Biochemist: The target is a DEAD/DEAH box helicase from Actinomycetes, possibly just one domain of it: MVLAAADPANAYGAALPWPEPPEGAGHKPGRKAGSLVVLVDGDLTLYMERGGKTLLAWPTDPEDPSLRAAAEALANAARAGALGTVTVERTNGVSALTSPLGRALESAGFNATPRGLRLRA

The starting design is an antibody Fv, numbered sequentially along each chain: VH: QVQLQESGPGLVKPSETLSLTCTVSGYSISNNTYLGWIRQPPGKGLEWIGSILVGGGTFYNPSLKTRVTISVDTSKNQFSLKLSSVTAADTAVYYCARLKQNFRNYRSISFPTPDIWGQGTMVTVSS VL: QSALTQPPSASGSPGQSVTISCTGTSSDVGGLDYASWYQQHPGKAPKLMIYEVSKRPSGVPDRFSGSKSGNTASLTVSGLQAEDEADYYCSSEENGEIIVFGGGTKLTVL

Predicted complex (target, then binder):
Amino acid sequence: MVLAAADPANAYGAALPWPEPPEGAGHKPGRKAGSLVVLVDGDLTLYMERGGKTLLAWPTDPEDPSLRAAAEALANAARAGALGTVTVERTNGVSALTSPLGRALESAGFNATPRGLRLRA
Amino acid sequence: QVQLQESGPGLVKPSETLSLTCTVSGYSISNNTYLGWIRQPPGKGLEWIGSILVGGGTFYNPSLKTRVTISVDTSKNQFSLKLSSVTAADTAVYYCARLKQNFRNYRSISFPTPDIWGQGTMVTVSS
Amino acid sequence: QSALTQPPSASGSPGQSVTISCTGTSSDVGGLDYASWYQQHPGKAPKLMIYEVSKRPSGVPDRFSGSKSGNTASLTVSGLQAEDEADYYCSSEENGEIIVFGGGTKLTVL
Repeated sequence: MVLAAADPANAYGAALPWPEPPEGAGHKPGRKAGSLVVLVDGDLTLYMERGGKTLLAWPTDPEDPSLRAAAEALANAARAGALGTVTVERTNGVSALTSPLGRALESAGFNATPRGLRLRA
Repeated sequence: QVQLQESGPGLVKPSETLSLTCTVSGYSISNNTYLGWIRQPPGKGLEWIGSILVGGGTFYNPSLKTRVTISVDTSKNQFSLKLSSVTAADTAVYYCARLKQNFRNYRSISFPTPDIWGQGTMVTVSS
Repeated sequence: QSALTQPPSASGSPGQSVTISCTGTSSDVGGLDYASWYQQHPGKAPKLMIYEVSKRPSGVPDRFSGSKSGNTASLTVSGLQAEDEADYYCSSEENGEIIVFGGGTKLTVL
């Protein structure tokens, strides 16, 4: 489920605290305008900064089914035109191309480019 | 001090595979290292062949994509170019390069750009 | 031809300033935010002089400067010296996917 970070249906940063950002990320989640969250079974899985380029991903295991589910949710939102063209460049402070999320995004239909994983609207 | 040095045959027959190796010194090839190959036909301009992000994938010039393979051997601190089915049009000076990618801030990453080049090696395709 | 257009030649006298242009010829070459400039002396490898429009690598003299306006990036060489005589290539990305080079400019120092 893709929601605005400030959406009343998102409990994180309101009724629930934000989880600690993954190590090395260099930024923190917040209920910021233009930021999004991806919830899988109610759990915060991804946090996306405004612009869709810089993400936090809490699952770190490449085989975690929640990464695949989150990547599919983002792809569906982008294809539906809700996000425009999305290029995921950084995940947890490093290149998305070398990350577990990057592999899940490719499987969901994102195309690898030298800056990151891109899905055109 | 980072240095790159190309090596391989200077003469290749038409229809065969051009194979070059770049040896990297002063720096260890590791994950997130960006490396690439560029060529320059005699008296002509520069053409990007392709790049590799170690741990992240390969990116090729569409005009060459079906004939190009770039690979890395981290144990030898080397990376390689193979260009299959060569013709006279593939005669050029071949450069290996390291590409620089900057993390400007937490919100953006730069497009990778060649910043350190090897000396170049001339490869002639001739019968 | 190339997605980046450069004049084939430029010239100036010692001590003068010379500007070399690099114009994107299609919408596929974005805003030139990653424009770079390479100097190449005969028989030598290219050397990075400017990256990301206006940034100089360590060791490049500050008389080399870069800028952009609209769809054109520019390299300016001030205080022109004999060793500046070389070929100059601009470079950028296209569609966020590939690296492209301009056709090159031969700079002559008169």

How does it sit?

Structural biologist: Every structure and binding change here comes from prediction, not from laboratory measurement. CDR-H3 spans target loops carrying H27, E49, T54, E89, R90, P114 and R115. CDR-H1 and CDR-H2 cover the target's L97, T98 and A112 through P114, while the light chain meets its R115, R118 and R120.

Biochemist: True or false: heavy-chain Q101E, F103D and S110Q, all in CDR-H3, loosen binding.

Structural biologist: True, predicted binding is far weaker. F103 packs on the target's R90, while Q101 and S110 only graze R115. The candidate has no reliable pose, so its contacts are unknown, though losing the ring against R90 may contribute.

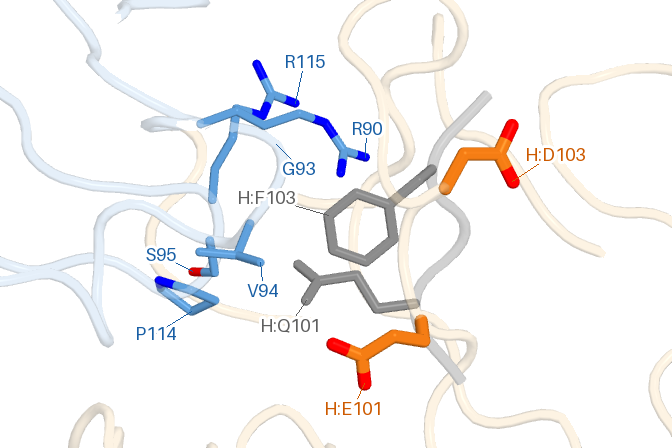
Heavy-chain F103D and Q101E are shown near target R90, P114 and R115, with old side chains gray, new ones orange and target residues blue. In every panel, a dashed line is a polar contact in that particular model; some don't hold up in repeat predictions, and the text doesn't count them.

Biochemist: Do heavy-chain S108R and S110D weaken or strengthen the grip?

Structural biologist: They weaken it sharply in the prediction, leaving no dependable pose. Both CDR-H3 serines lie at the edge of contact with the target's R115, and S108 also skirts R90. An arginine there might be crowded or repelled.

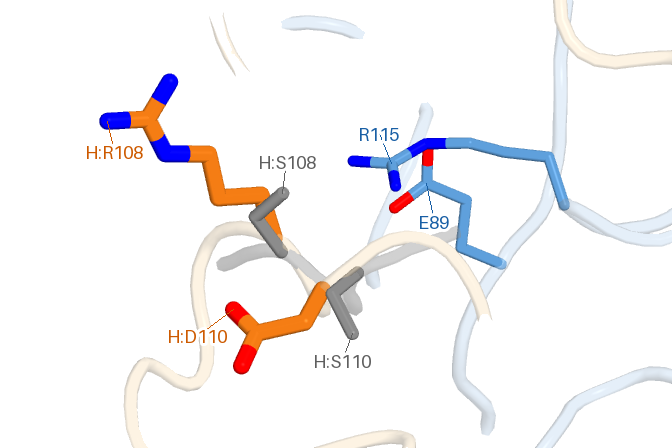
Heavy-chain S108R and S110D are shown with target E89 and R115.

Biochemist: Could heavy-chain G57P, N105D and F111W boost affinity?

Structural biologist: Yes, predicted binding improves, and this becomes the template, our best design so far. In CDR-H2, proline packs on the target's L97 and A112, where glycine had no steady contact. D105 keeps the backbone hydrogen bond to R90, and W111 still covers P114 and R115. Heavy-chain Q101 gains a bond to the P114 backbone, while F59 leaves L97. Added nonpolar packing may help, but no mutation is isolated.

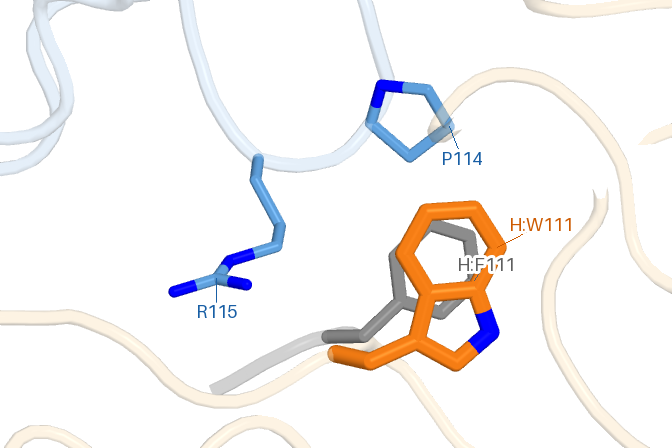
Heavy-chain F111W is shown with target P114 and R115.

Biochemist: True or false: heavy-chain V54L and W111M make binding less tight.

Structural biologist: True, by a wide predicted margin. Position 54 in CDR-H2 hardly reaches the target's T98 either way. Methionine still packs on P114 and R115, although heavy-chain Y34 stops packing on P114. Perhaps a flexible chain supports this patch less well than a ring, but the contacts explain little of the drop.

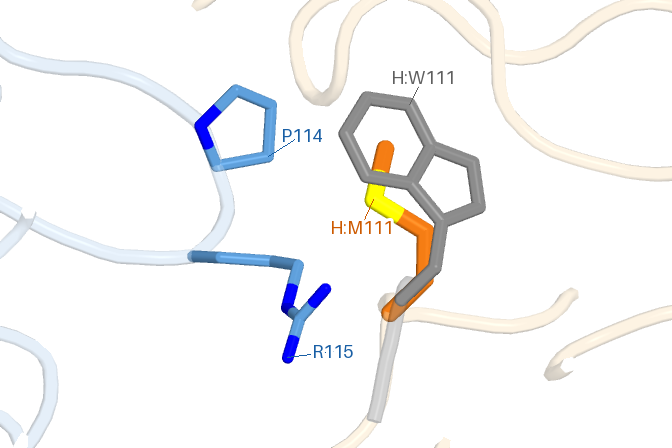
Heavy-chain W111M is shown with target P114 and R115.

Biochemist: Which way do heavy-chain D105F and P112M move the grip?

Structural biologist: Toward much weaker predicted binding, with no trustworthy pose. In the template, the D105 backbone bonds to the target's R90 and P112 packs on P114. Proline restricts backbone motion, so replacing it may unsettle CDR-H3.

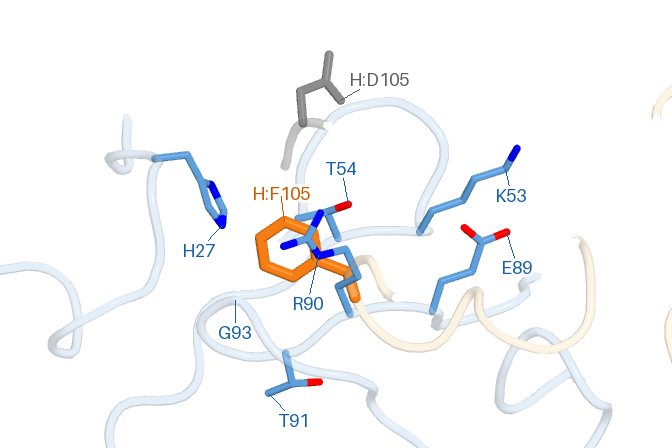
Heavy-chain D105F, laid onto the template's pose, is shown near target T54, E89 and R90.

Biochemist: Might heavy-chain F59A with light-chain N95D raise affinity?

Structural biologist: No, it is expected to fall steeply, and the pose is uncertain. F59 in CDR-H2 lies across the target's A112, T113 and P114, a surface that alanine is probably too small to cover. N95 in CDR-L3 hydrogen-bonds to R118 and R120, and I cannot separate its share.

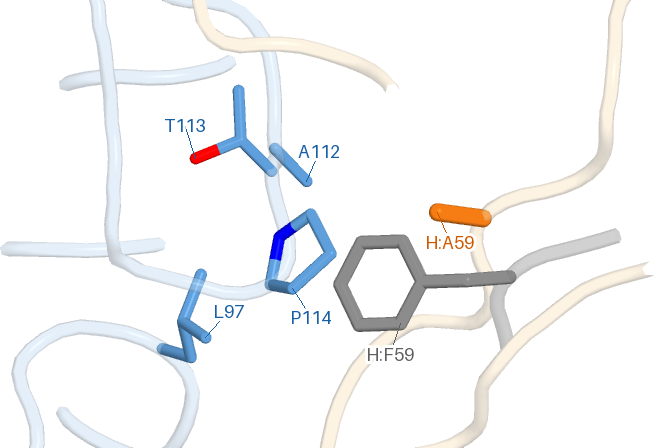
Heavy-chain F59A is shown with target L97, A112, T113 and P114.

Biochemist: True or false: heavy-chain F59V and P112D, with light-chain Y34F, bind less tightly than the template.

Structural biologist: True, far less tightly in the model, with no settled pose. Both heavy-chain residues normally pack on the target's P114, and aspartate brings charge to that nonpolar contact. Light-chain Y34 in CDR-L1 hydrogen-bonds to R115, and phenylalanine lacks its hydroxyl. Any of these could matter.

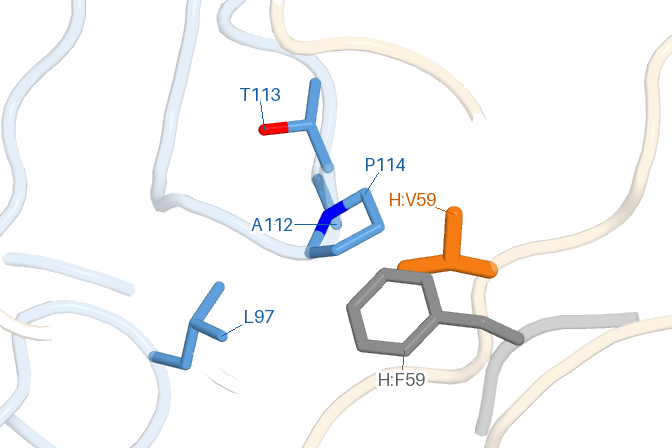
Heavy-chain F59V is shown with target L97, A112, T113 and P114.

Biochemist: Do heavy-chain Y34M, P57Y and Y106W loosen or tighten the hold?

Structural biologist: They loosen it in the prediction. Y34 in CDR-H1 packs on the target's P114 and bonds to its backbone, whereas methionine makes no steady contact. Y57 adds a hydrogen bond to the target's E106, and W106 keeps the H27 and E49 contacts while adding packing on T54. Those additions may not repay the loss at P114.

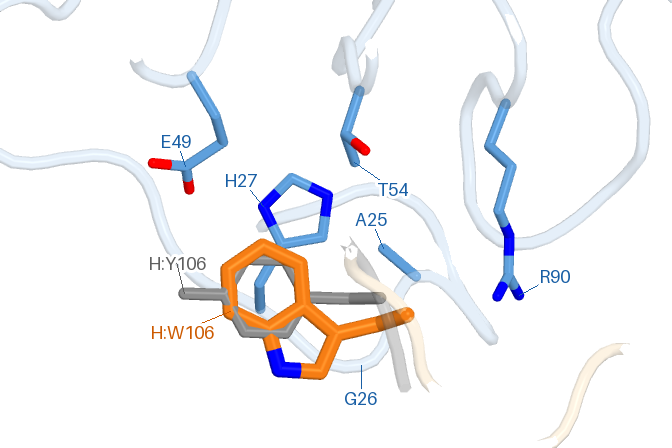
Heavy-chain Y106W is shown with target H27, E49 and T54.

Biochemist: Could heavy-chain I109S and light-chain I98N improve binding?

Structural biologist: No, predicted binding stays about level, so the template stands. Isoleucine packs on the target's E89 and makes backbone bonds to E89 and R115; serine instead hydrogen-bonds to K53 and E89. CDR-H3 gains backbone bonds to R90 but loses bonds to T54 and P114, possibly an even trade. Light-chain position 98 has no steady contact either way.

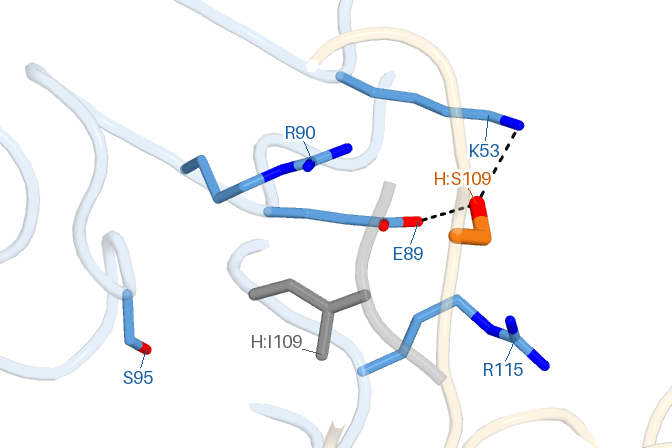
Heavy-chain I109S is shown with target K53, E89, R90 and R115.

Biochemist: True or false: heavy-chain N102D and R107L reduce binding.

Structural biologist: False, it is predicted to be roughly equal, and neither is kept. Position 102 stays off the target. Leucine at 107 packs on the target's E49, replacing a backbone bond to T54. Heavy-chain Y106 and S108 gain backbone bonds to R90, while Q101 loses its bond to P114.

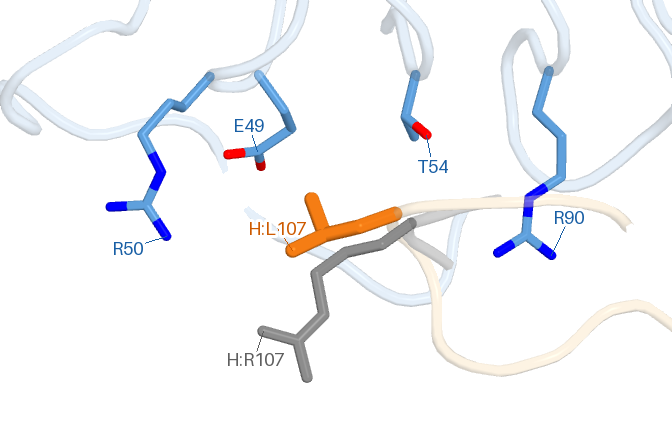
Heavy-chain R107L is shown with target E49, T54 and R90.

Biochemist: Do heavy-chain Y106Q and W111Y, with light-chain N95E, weaken or strengthen the grip?

Structural biologist: They weaken the modelled grip. Glutamine gives up tyrosine's packing on the target's H27 and E49 and its backbone bond to T54. Y111 still covers P114 and R115, and light-chain E95 forms a salt bridge with R120. The missing ring at 106 is a plausible cause, though not an isolated one.

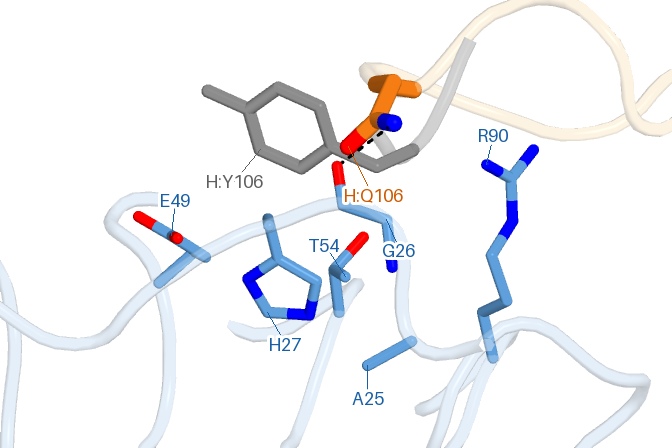
Heavy-chain Y106Q is shown with target G26, H27, E49 and T54.

Biochemist: Could heavy-chain Y34W together with I109S boost affinity?

Structural biologist: Yes, predicted affinity rises, giving a new template. Tryptophan drops tyrosine's hydrogen bond but spans the target's L97 and P114, and S109 again bonds to K53 and E89. Heavy-chain F59 regains L97, and light-chain E93 forms a salt bridge with R115, although CDR-H3 loses bonds to T54 and P114. Since the earlier I109S candidate was level, I suspect the larger ring, alone or together with the serine.

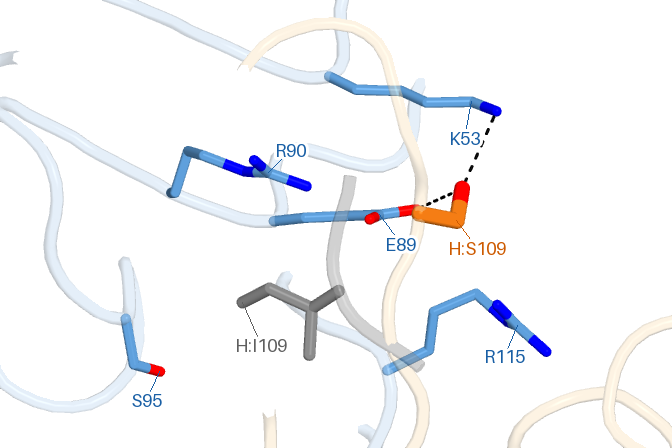
Heavy-chain I109S is shown with target K53, E89, R90 and R115.

Biochemist: True or false: heavy-chain R107L with light-chain I99T binds less tightly than this template.

Structural biologist: False, it is predicted to bind more tightly and becomes the template. Here R107 has already lost its T54 bond and sits near the target's K32, another positive charge. Leucine removes that pairing and packs on E49, while heavy-chain S110 gains a backbone bond to R115. This setting may explain why the earlier R107L candidate was only level. Light-chain position 99 has no steady contact, but an indirect effect is possible.

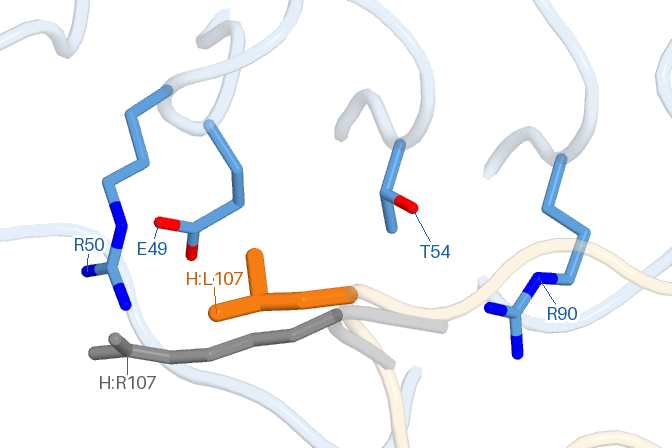
Heavy-chain R107L is shown with target E49, R50, T54 and R90.

Biochemist: Is the hold weaker or stronger with heavy-chain G55R, F59Y and Y106F?

Structural biologist: Far weaker by prediction, with no credible pose. G55 in CDR-H2 just brushes the target's T98, and arginine adds bulk and charge there. F59 gains a hydroxyl by the L97 and P114 patch, while Y106, which lies on H27 and E49, loses one. I cannot tell which matters.

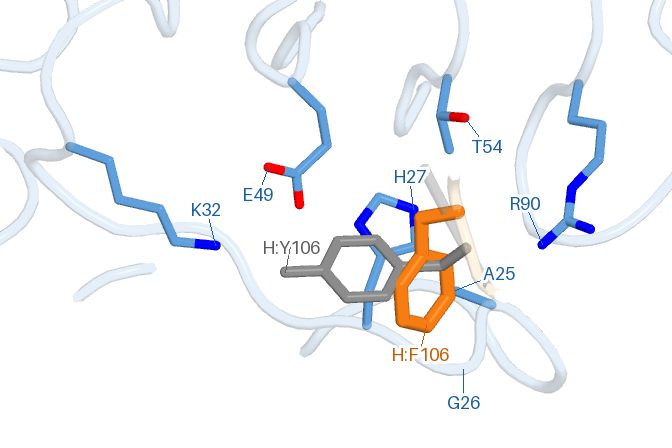
Heavy-chain Y106F is shown with target H27, K32, E49 and T54.

Biochemist: Could heavy-chain S109D and light-chain G96L increase affinity?

Structural biologist: No, predicted affinity drops greatly. Aspartate trades serine's hydrogen bonds for salt bridges with the target's K53 and R115, but sits close to the negative E89. Leucine in CDR-L3 packs on R115 and R118, which glycine did not. R115 gains contacts with light-chain Y34 but loses those with light-chain E93 and heavy-chain S110. Repulsion or crowding may outweigh the gains.

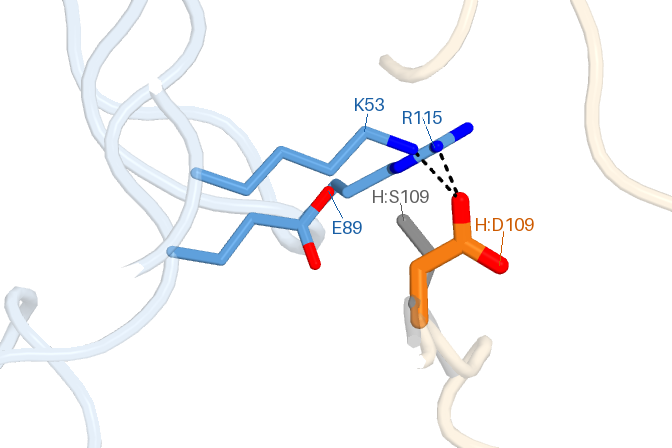
Heavy-chain S109D is shown with target K53, E89 and R115.

Biochemist: Which design is best overall?

Structural biologist: The one carrying heavy-chain Y34W, G57P, N105D, R107L, I109S and F111W, plus light-chain I99T. It has a confident modelled interface and far better predicted binding than the start: VH: QVQLQESGPGLVKPSETLSLTCTVSGYSISNNTWLGWIRQPPGKGLEWIGSILVGGPTFYNPSLKTRVTISVDTSKNQFSLKLSSVTAADTAVYYCARLKQNFRDYLSSSWPTPDIWGQGTMVTVSS VL: QSALTQPPSASGSPGQSVTISCTGTSSDVGGLDYASWYQQHPGKAPKLMIYEVSKRPSGVPDRFSGSKSGNTASLTVSGLQAEDEADYYCSSEENGEITVFGGGTKLTVL

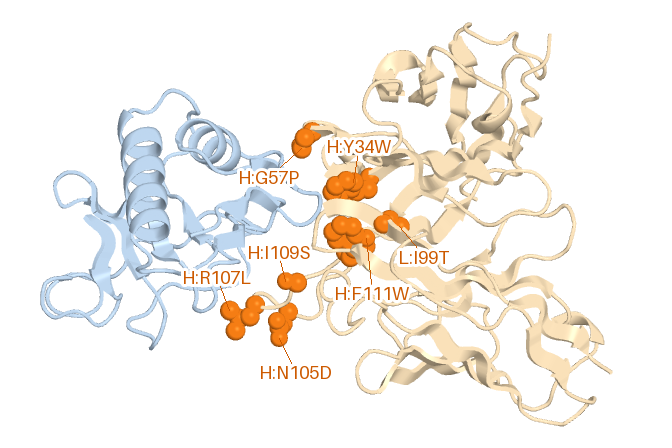
The final complex is shown with the target pale blue, the binder pale orange and side chains that differ from the start as orange spheres.

Biochemist: What does this target want from a binder?

Structural biologist: The predictions favor rings around the target's L97, P114 and R115: heavy-chain W34, F59 and W111, with P57 alongside. In CDR-H3, they favor Y106 against H27 and E49, uncharged leucine at 107, a small neutral serine at 109 between K53 and E89, and backbone bonds to R90 and R115. Light-chain E93, N95 and E97 supply acidic or polar partners for R115, R118 and R120.

They disfavor swapping the rings at heavy-chain 34, 59, 103, 106 or 111 for nonaromatic side chains, replacing heavy-chain P112, or placing an acid beside the target's E89 from position 109. Every candidate combines mutations, so these preferences remain inferences.